Side-chain swaps in an antibody Fv against HPr

The target was the phosphocarrier protein HPr from Bacillota.

Target sequence (residues cited without a prefix): MKSRTYTIQNSIGLHARPAALFVKQATEFDAKIKVLKDSKEADAKSIISIMALGAKKGTDIMITADGPDDEKAIDALIKLLDSFTD

Starting Fv (heavy chain H: and light chain L:, each numbered sequentially): VH: QVQLQESGPGLVKPSETLSLTCTVSGYSLRGINYWGWIRQPPGKGLEWIGSIVVRISTYYNPSLKTRVTISVDTSKNQFSLKLSSVTAADTAVYYCARGRPDNPKKYNLNTGAFDIWGQGTMVTVSS VL: QSALTQPPSASGSPGQSVTISCTGTSSDIGDYDYVSWYQQHPGKAPKLMIYEVSKRPSGVPDRFSGSKSGNTASLTVSGLQAEDEADYYCSSLDSKLRVVFGGGTKLTVL

Backbone model:
């Protein structure tokens, strides 16, 4: 199991198309993936769960991945988050 | 040089709330680390109470979860423990500790190790 | 709640080696590499000796070593010295990012 923190950089955060892309990529991995914010936990493979998290620009999140592809999952999701532009 | 110092009352009456503060110097609580509270009853072993990752999540020992709250005041560079409804079984030395920083290049929390500890403070629960 | 199992005591003579075991489950030691070992002298706070199964913090001598096999982690103290007489605790993270300690082992240097 691995974890990594990230500060949301894009203006709309994990909403709409960014949220859909994030969830789509998370489903490519076997690991159980969660996103944590303010003591709330979201299933990274559930669009409803991710959007309910309310992660916007400047929000600190932690991504956890538990499974054989945990590092690959985290690295891919962080790279995707970095690709989101205003 | 990073230092942690526990402070709070050394004597607490049964059924009351135990309240401790850990003051951190030489390191910012705004950094994302695993900060913990651990206790040790006299002559007994270490028991993890709970840990906090600031603004992310809080984790508690399941046996204490209903009675424990850990909080942070980043402006004072302090984190705190509250344990409600105490009994004599809560008599222990209480430590605050810093979770070892992970590889800053990749991962922040995968060590699960406490690399800096306070000196500990004895709390006695007695009428 | 799960706890890690350690022998209550261990002993060795100066210059010898002693190994302390720490047994958990697949949900902590078995599946994860977050085993830590702490040394505690009487009246003192614990000191981190080993983290991530086998890594030493700066300032910890290389005669302290760690390993694991399956659900059991091991601390080996080689070249025993009188100052190594202390209580030793293992710990691990579980699958829910909770810390679990072992019951402790009193190491006596004979």
């Amino acid at each position: 199991m691995k974890s990594r923190t990230y500060t949301i950089q894009n203006s709309i955060g994990l909403h709409a198309r960014p949220a859909a892309l994030f969830v789509k990529q998370a489903t490519e991995f076997d690991a159980k993936i969660k996103v944590l914010k303010d003591s709330k936990e979201a299933d990274a493979k559930s669009i409803i769960s991710i959007m309910a998290l309310g992660a916007k620009k400047g929000t600190d999140i932690m991504i956890t991945a538990d499974g054989p592809d945990d590092e690959k999952a985290i690295d891919a999701l962080i790279k995707l988050l970095d690709s989101f532009t205003d | 040089q990073v230092q942690l110092q526990e402070s709070g009352p050394g004597l607490v009456k049964p059924s009351e709330t135990l309240s401790l503060t850990c003051t951190v110097s030489g390191y910012s609580l705004r950094g994302i680390n695993y900060w913990g509270w651990i206790r040790q009853p006299p002559g007994k072993g270490l028991e993890w109470i709970g840990s906090i990752v600031v603004r992310i999540s809080t984790y508690y020992n399941p046996s204490l979860k209903t009675r424990v709250t850990i909080s942070v005041d980043t402006s004072k560079n302090q984190f705190s423990l509250k344990l409600s409804s105490v009994t004599a079984a809560d008599t222990a030395v209480y430590y605050c500790a810093r979770g070892r920083p992970d590889n800053p290049k990749k991962y922040n929390l995968n060590t699960g190790a406490f690399d800096i500890w306070g000196q500990g403070t004895m709390v006695t629960v007695s009428s | 709640q799960s706890a890690l199992t350690q022998p209550p005591s261990a002993s060795g003579s100066p210059g010898q080696s002693v190994t302390i075991s720490c047994t958990g489950t697949s949900s902590d030691i078995g599946d994860y590499d977050y085993v830590s070992w702490y040394q505690q002298h009487p009246g003192k706070a614990p000191k981190l000796m080993i983290y991530e199964v086998s890594k030493r913090p700066s300032g910890v001598p290389d005669r302290f070593s760690g390993s694991k096999s399956g659900n059991t982690a091991s601390l080996t103290v080689s070249g025993l010295q009188a100052e190594d007489e202390a209580d030793y605790y293992c710990s691990s993270l579980d699958s829910k990012l909770r810390v679990v300690f072992g019951g402790g082992t009193k190491l006596t240097v004979l």

All structures and binding effects described here were predicted by computation, and none was measured.

Design 1. L:Tyr32 to Val scored far below the starting Fv, which remained the baseline. In CDR-L1, the tyrosine had rested against target Met1 and Asp66 and hydrogen-bonded to Asp66. The variant could not be placed on the target reliably, possibly because valine is short and has no polar group to offer that carboxylate.

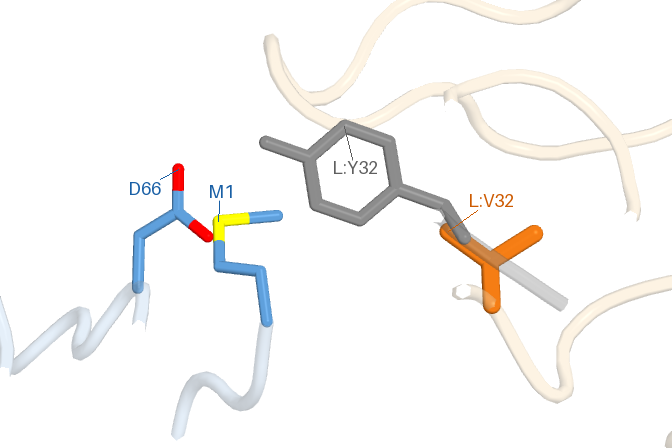
L:Tyr32 to Val near Met1 and Asp66, with the old side chain in gray, the new one in orange and target residues in blue. In every panel, a dashed line is a polar contact in that particular model; some don't hold up in repeat predictions, and the text doesn't count them.

Design 2. H:Ser57 to Ala, H:Thr111 to Leu and L:Leu97 to Tyr together had a positive predicted effect. In CDR-L3, the larger tyrosine kept leucine's contact with Met1 and also reached Thr64 on a target strand. H:Leu111 in CDR-H3 grazed Ser3, where threonine had made no lasting contact, and H:Ala57 stayed as peripheral as the serine. Elsewhere, H:Ile32 gained contact with Asp60 and H:Leu109 with Thr5, while H:Tyr107 lost its hydrogen bond to Asp75. Broader packing may explain the gain, and all three swaps entered the baseline.

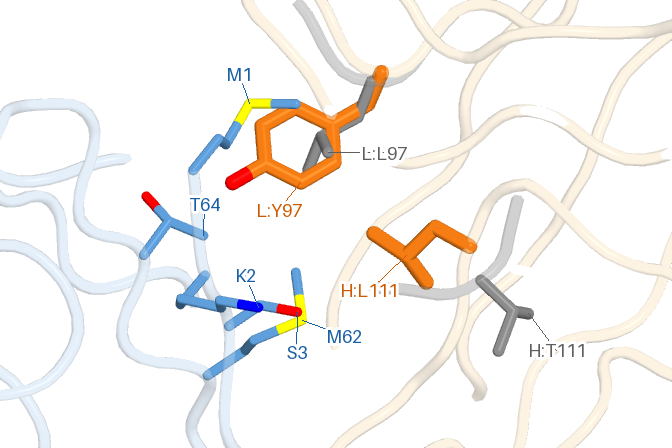
L:Leu97 to Tyr and H:Thr111 to Leu, with target Met1, Ser3, Met62 and Thr64.

Design 3. H:Pro101 to Ser was predicted to be strongly deleterious and was dropped. This CDR-H3 proline had no persistent contact with the target, yet the variant gave no dependable complex. The contacts did not explain the loss, though proline's rigidity may have mattered in this version of the loop.

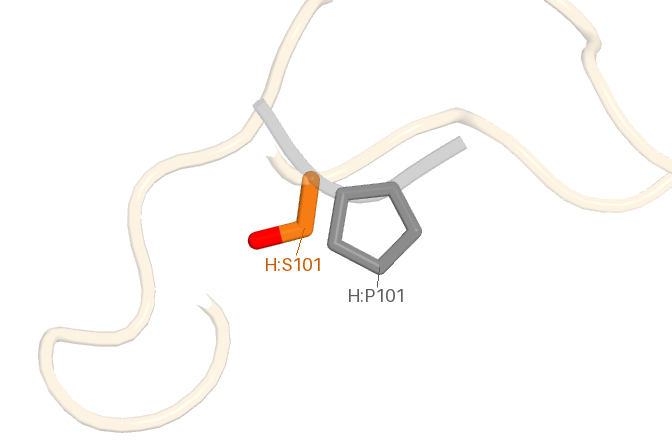
H:Pro101 to Ser, with no target residue close enough to draw.

Design 4. H:Tyr59 to Phe came out about level with the baseline and was not kept. Without its hydroxyl, the CDR-H2 ring went from skimming Leu36 and Met62 to sitting against Leu36. Hydrogen bonds appeared from the H:Thr58 backbone to Ser39 and from L:Tyr97 to Thr64, perhaps offset by the loss of the backbone bond between H:Arg55 and Asp38.

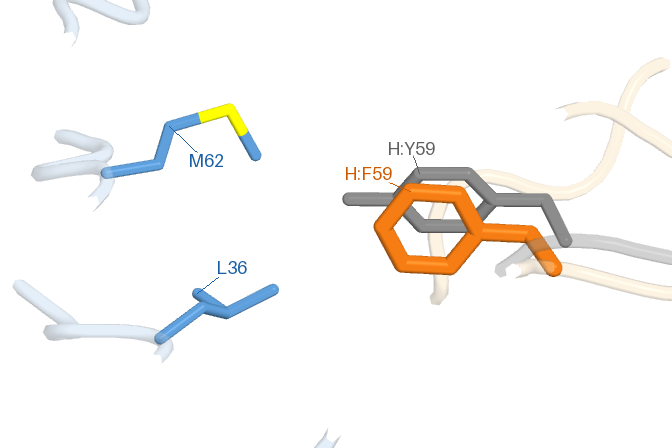
H:Tyr59 to Phe beside target Leu36 and Met62.

Design 5. H:Pro101 to Ser, H:Tyr107 to Gly, L:Tyr32 to His and L:Tyr34 to Asp came out far ahead in the prediction and formed the new baseline. H:Tyr107 had only brushed Arg4, whereas glycine hydrogen-bonded through its backbone to Thr5, and H:Leu109 gained a backbone bond with Ser3. Glycine's flexibility plausibly let CDR-H3 pair with this target strand. H:Val53 also settled against Met62 and H:Leu111 against Ser3, though H:Arg55 lost its bond to Asp38. The smaller L:His32 and L:Asp34 gave up the tyrosines' packing but kept the hydrogen bonds to Asp66 and the Met1 backbone, respectively. No swap could be credited alone, and H:Ser101, harmful by itself, was tolerated in this company.

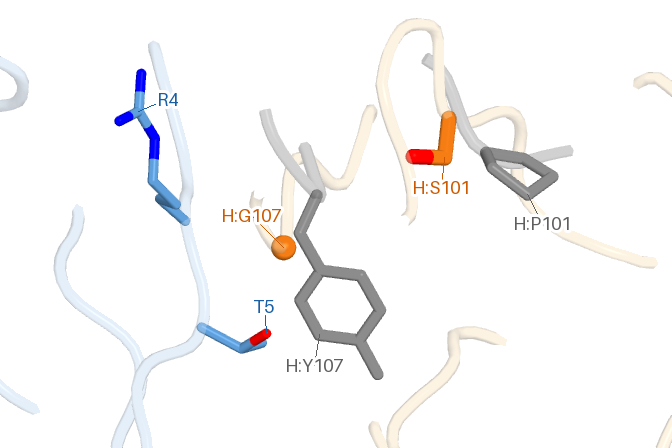
H:Tyr107 to Gly and H:Pro101 to Ser, with target Arg4 and Thr5.

Design 6. For H:Ile56 to Met, H:Lys106 to Ser and L:His32 to Lys, the predicted effect was strongly negative, and the baseline stood. The CDR-H2 isoleucine had nestled among Thr5, Leu36, Asp60, Ile61 and Met62, with backbone bonds to Asp38 and Ser39. Unbranched methionine lost Thr5, Leu36 and the Asp38 bond, suggesting a poorer fit, and L:Tyr97 also left Leu36. L:Lys32 formed a salt bridge with Asp66 without rescuing the design, and H:Ser106 remained marginal.

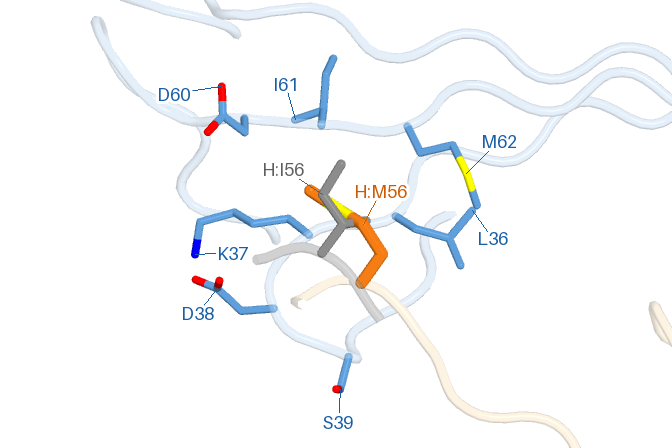
H:Ile56 to Met among target Leu36, Asp38, Ser39, Asp60, Ile61 and Met62.

Design 7. H:Lys106 to Tyr, L:Asp34 to Tyr and L:Tyr97 to Leu scored far below the baseline and were discarded. L:Leu97 held only Met1, giving up tyrosine's reach to Leu36 and Thr64, including the Thr64 hydrogen bond. L:Tyr34 added contacts with Met1 and Lys2, while H:Tyr106 hardly engaged the target. H:Leu109 and H:Leu111 both lost their hold on Ser3, so weaker strand pairing may have contributed.

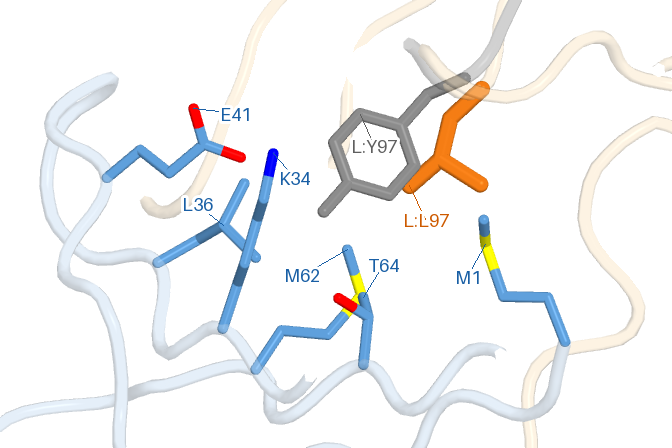
L:Tyr97 to Leu, with target Met1, Leu36, Glu41 and Thr64.

Design 8. H:Gly107 to Val, L:His32 to Tyr and L:Tyr97 to Phe fell far behind in the prediction and were not adopted. No trustworthy binding arrangement emerged. Valine may have hindered the backbone approach to Thr5 that glycine allowed, and phenylalanine lacks the hydroxyl for bonding to Thr64.

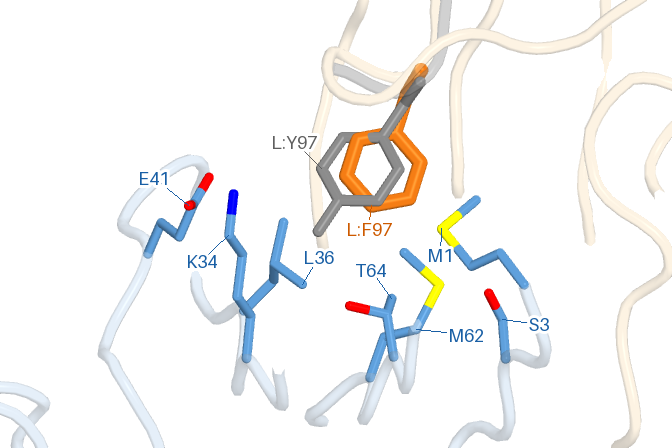
L:Tyr97 to Phe near target Met1, Leu36, Glu41 and Thr64.

Design 9. H:Ala57 to Val was predicted to be neutral, so alanine stayed. The larger CDR-H2 side chain leaned on Leu36 and Ser39, where alanine had just grazed Ser39. L:Tyr97 lost Leu36 at the same time, so one contact may simply have replaced another.

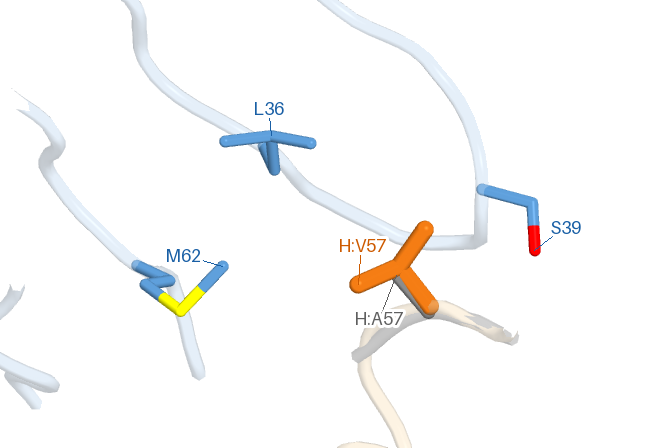
H:Ala57 to Val beside target Leu36, Ser39 and Met62.

Design 10. H:Lys106 to Pro, L:His32 to Ser and L:Leu93 to Trp had a large negative predicted effect, leaving the baseline unchanged. Serine, probably too short, lost histidine's bond to Asp66. The bulky CDR-L3 tryptophan made fuller contact with Met1, but L:Tyr97 lost its packing against Leu36 and Thr64, and L:Asp33 came near the like-charged Asp70. H:Pro106, like the lysine, only skimmed Arg4 and Thr5.

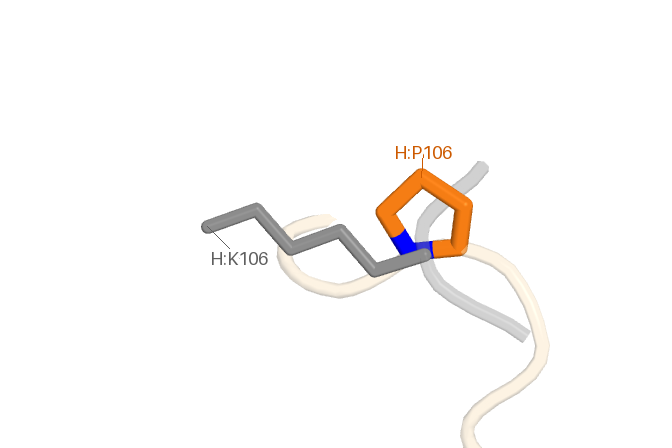
H:Lys106 to Pro, with no target residue within drawing distance.

Design 11. H:Lys106 to Ser scored about the same as the baseline, and lysine was retained. Both residues made only glancing contact with Arg4 and Thr5. This suggested that the loss in design 6 came from H:Met56, L:Lys32 or both.

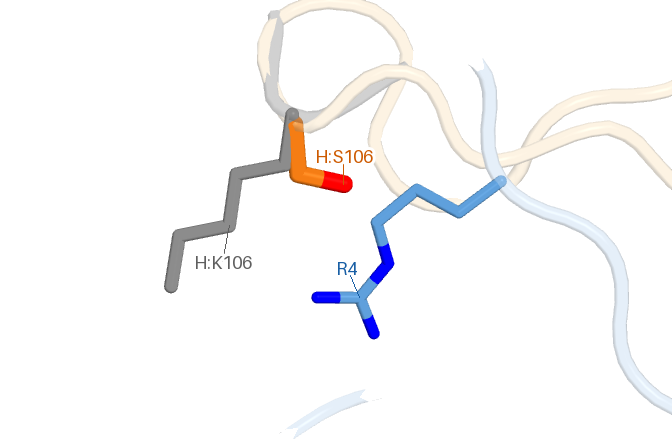
H:Lys106 to Ser next to target Arg4.

Design 12. H:Ile32 to Thr, H:Val53 to Phe, H:Tyr59 to Asp and L:Ser95 to Gly were predicted to be highly deleterious and were set aside. The modelled complex was too uncertain to read. In the baseline, H:Ile32 of CDR-H1 lay against Thr5 and Asp60, and H:Val53 against Met62. Crowding at Met62 or a charge near nonpolar Leu36 could have disrupted this patch.

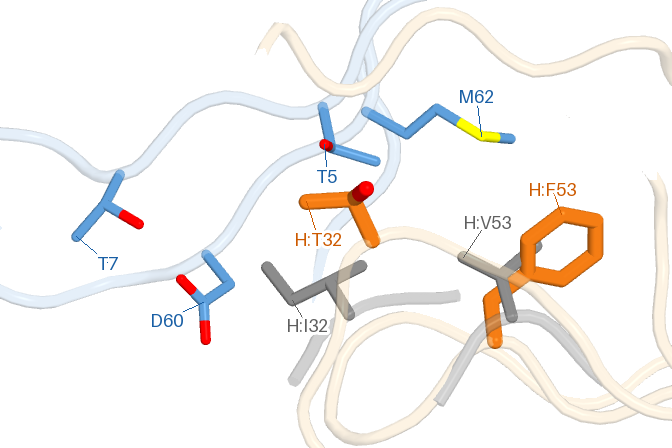
H:Ile32 to Thr and H:Val53 to Phe, with target Thr5, Thr7, Asp60 and Met62.

Design 13. With H:Gly107 to Phe, H:Leu109 to Ile, H:Leu111 to Ser and L:Asp34 to Tyr, the design scored far below the baseline and was dropped. The CDR-H3 backbone bonds to Thr5 and Ser3 disappeared, and the small serine lost leucine's contacts with Ser3 and Met62. The L:His32 bond to Asp66 and the L:Glu52 salt bridge to Lys2 also went. New contacts at Met1 and Asp38 apparently could not compensate.

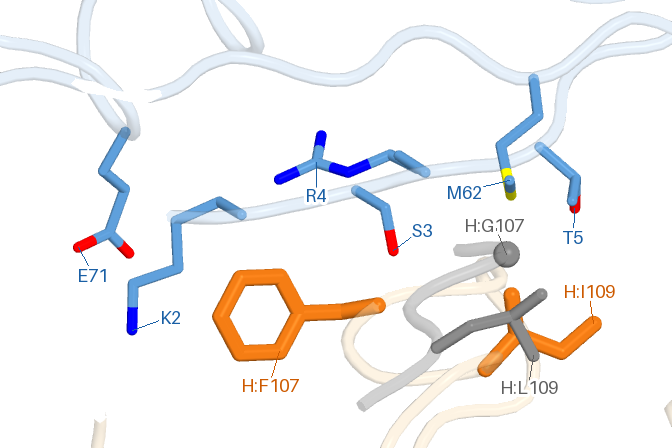
H:Leu109 to Ile and H:Gly107 to Phe along target Lys2, Ser3, Arg4 and Thr5.

Design 14. H:Ile32 to Gln, H:Val53 to Met, H:Ile56 to Arg and H:Leu109 to His came out far behind in the prediction, and none was kept. The Fv found no reliable placement. All four original side chains were aliphatic and together covered Thr5 and Met62, a surface that longer or more polar replacements probably fitted poorly.

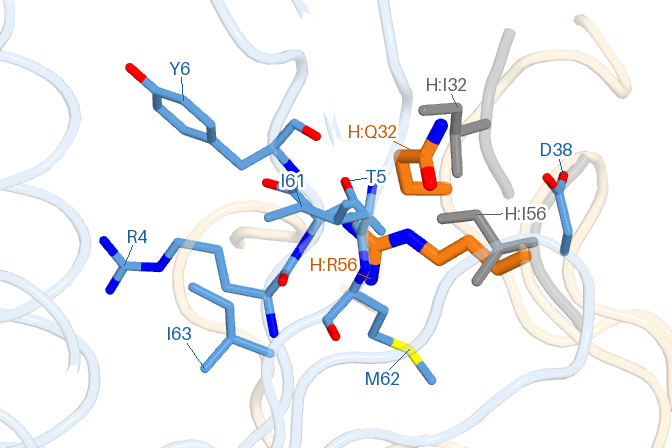
H:Ile56 to Arg and H:Ile32 to Gln laid onto the baseline's pose, with target Thr5, Asp38, Ile61 and Met62.

Design 15. The predicted effect of H:Ile32 to Gln, H:Ile56 to Ser and H:Leu109 to Tyr was strongly negative, so the baseline held. Each original residue had touched Thr5, and the variant yielded no convincing complex. Loss of that aliphatic cluster was a likely cause, though the swaps were not separated.

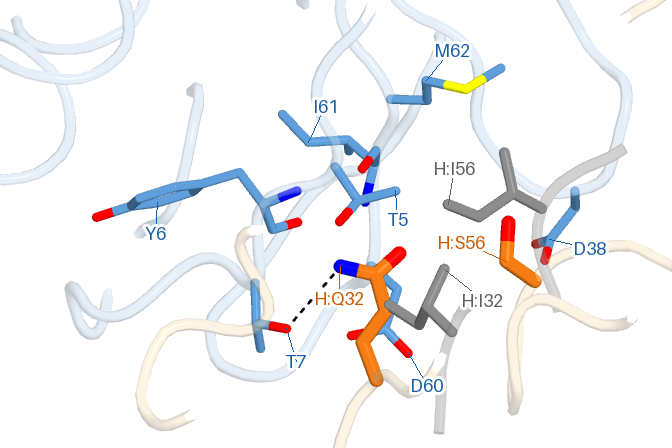
H:Ile56 to Ser and H:Ile32 to Gln near target Thr5, Asp38, Asp60 and Met62.

Design 16. H:Tyr59 to Phe was predicted to be beneficial and joined the baseline. As in design 4, the ring settled against Leu36, a suitable nonpolar partner. This time L:Tyr97 gained a hydrogen bond to Glu41, and the bond between H:Arg55 and Asp38 was already absent, which may explain why the same swap fared differently.

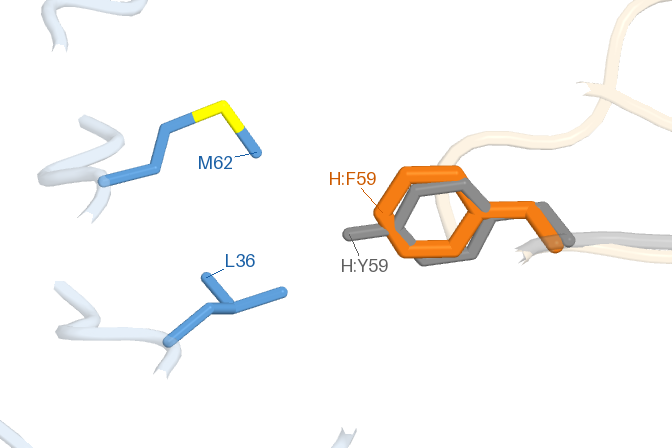
H:Tyr59 to Phe, with target Leu36 and Met62.

Design 17. H:Thr58 to Ile, H:Leu109 to Val and H:Leu111 to Tyr scored below the baseline and were not carried forward. The backbone bonds to Ser39 and Ser3 survived, but the side chains changed partners. H:Val109 met Met62 instead of Thr5, and H:Tyr111 met Met1 instead of Ser3 and Met62. The two leucines seemed better sized for this strand surface.

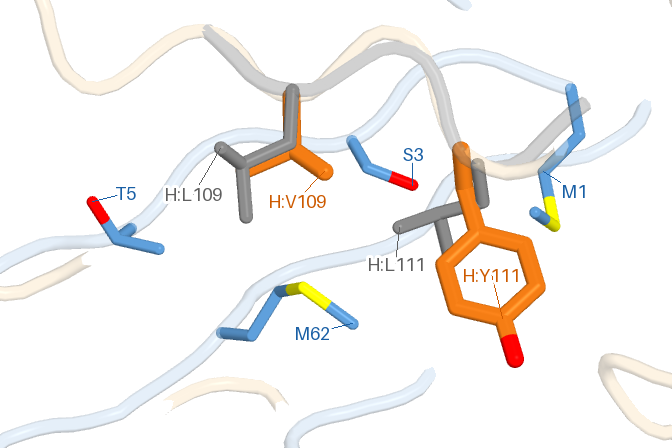
H:Leu109 to Val and H:Leu111 to Tyr, with target Met1, Ser3, Thr5 and Met62.

Design 16 was the best overall, scoring far above the start with a confidently predicted interface. It carried H:Ala57, H:Phe59, H:Ser101, H:Gly107, H:Leu111, L:His32, L:Asp34 and L:Tyr97.

Final sequence: VH: QVQLQESGPGLVKPSETLSLTCTVSGYSLRGINYWGWIRQPPGKGLEWIGSIVVRIATFYNPSLKTRVTISVDTSKNQFSLKLSSVTAADTAVYYCARGRSDNPKKGNLNLGAFDIWGQGTMVTVSS VL: QSALTQPPSASGSPGQSVTISCTGTSSDIGDHDDVSWYQQHPGKAPKLMIYEVSKRPSGVPDRFSGSKSGNTASLTVSGLQAEDEADYYCSSLDSKYRVVFGGGTKLTVL

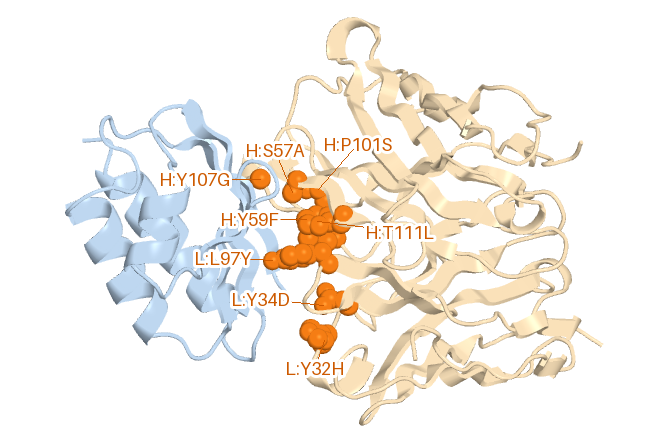
The final complex, with the target in pale blue, the binder in pale orange and side chains that differ from the start as orange spheres.

Against HPr, the predictions favored a CDR-H3 backbone paired with target Ser3 and Thr5, with glycine at H:107 and leucines at H:109 and H:111. They favored nonpolar cover for Thr5, Leu36 and Met62 from H:Ile32, H:Val53, H:Ile56 and H:Phe59, alongside salt bridges from H:Arg55 to Asp60 and L:Glu52 to Lys2. On the light chain, they favored hydrogen-bonding side chains at L:32 for Asp66 and at L:34 for the Met1 backbone, plus a tyrosine at L:97 reaching Glu41 and Thr64. Valine at H:57 and serine at H:106 made little difference. The predictions disfavored valine at L:32, serine at H:101 without its companion swaps, and combinations that put bulk at H:107, made the aliphatic cluster polar or removed L:Tyr97.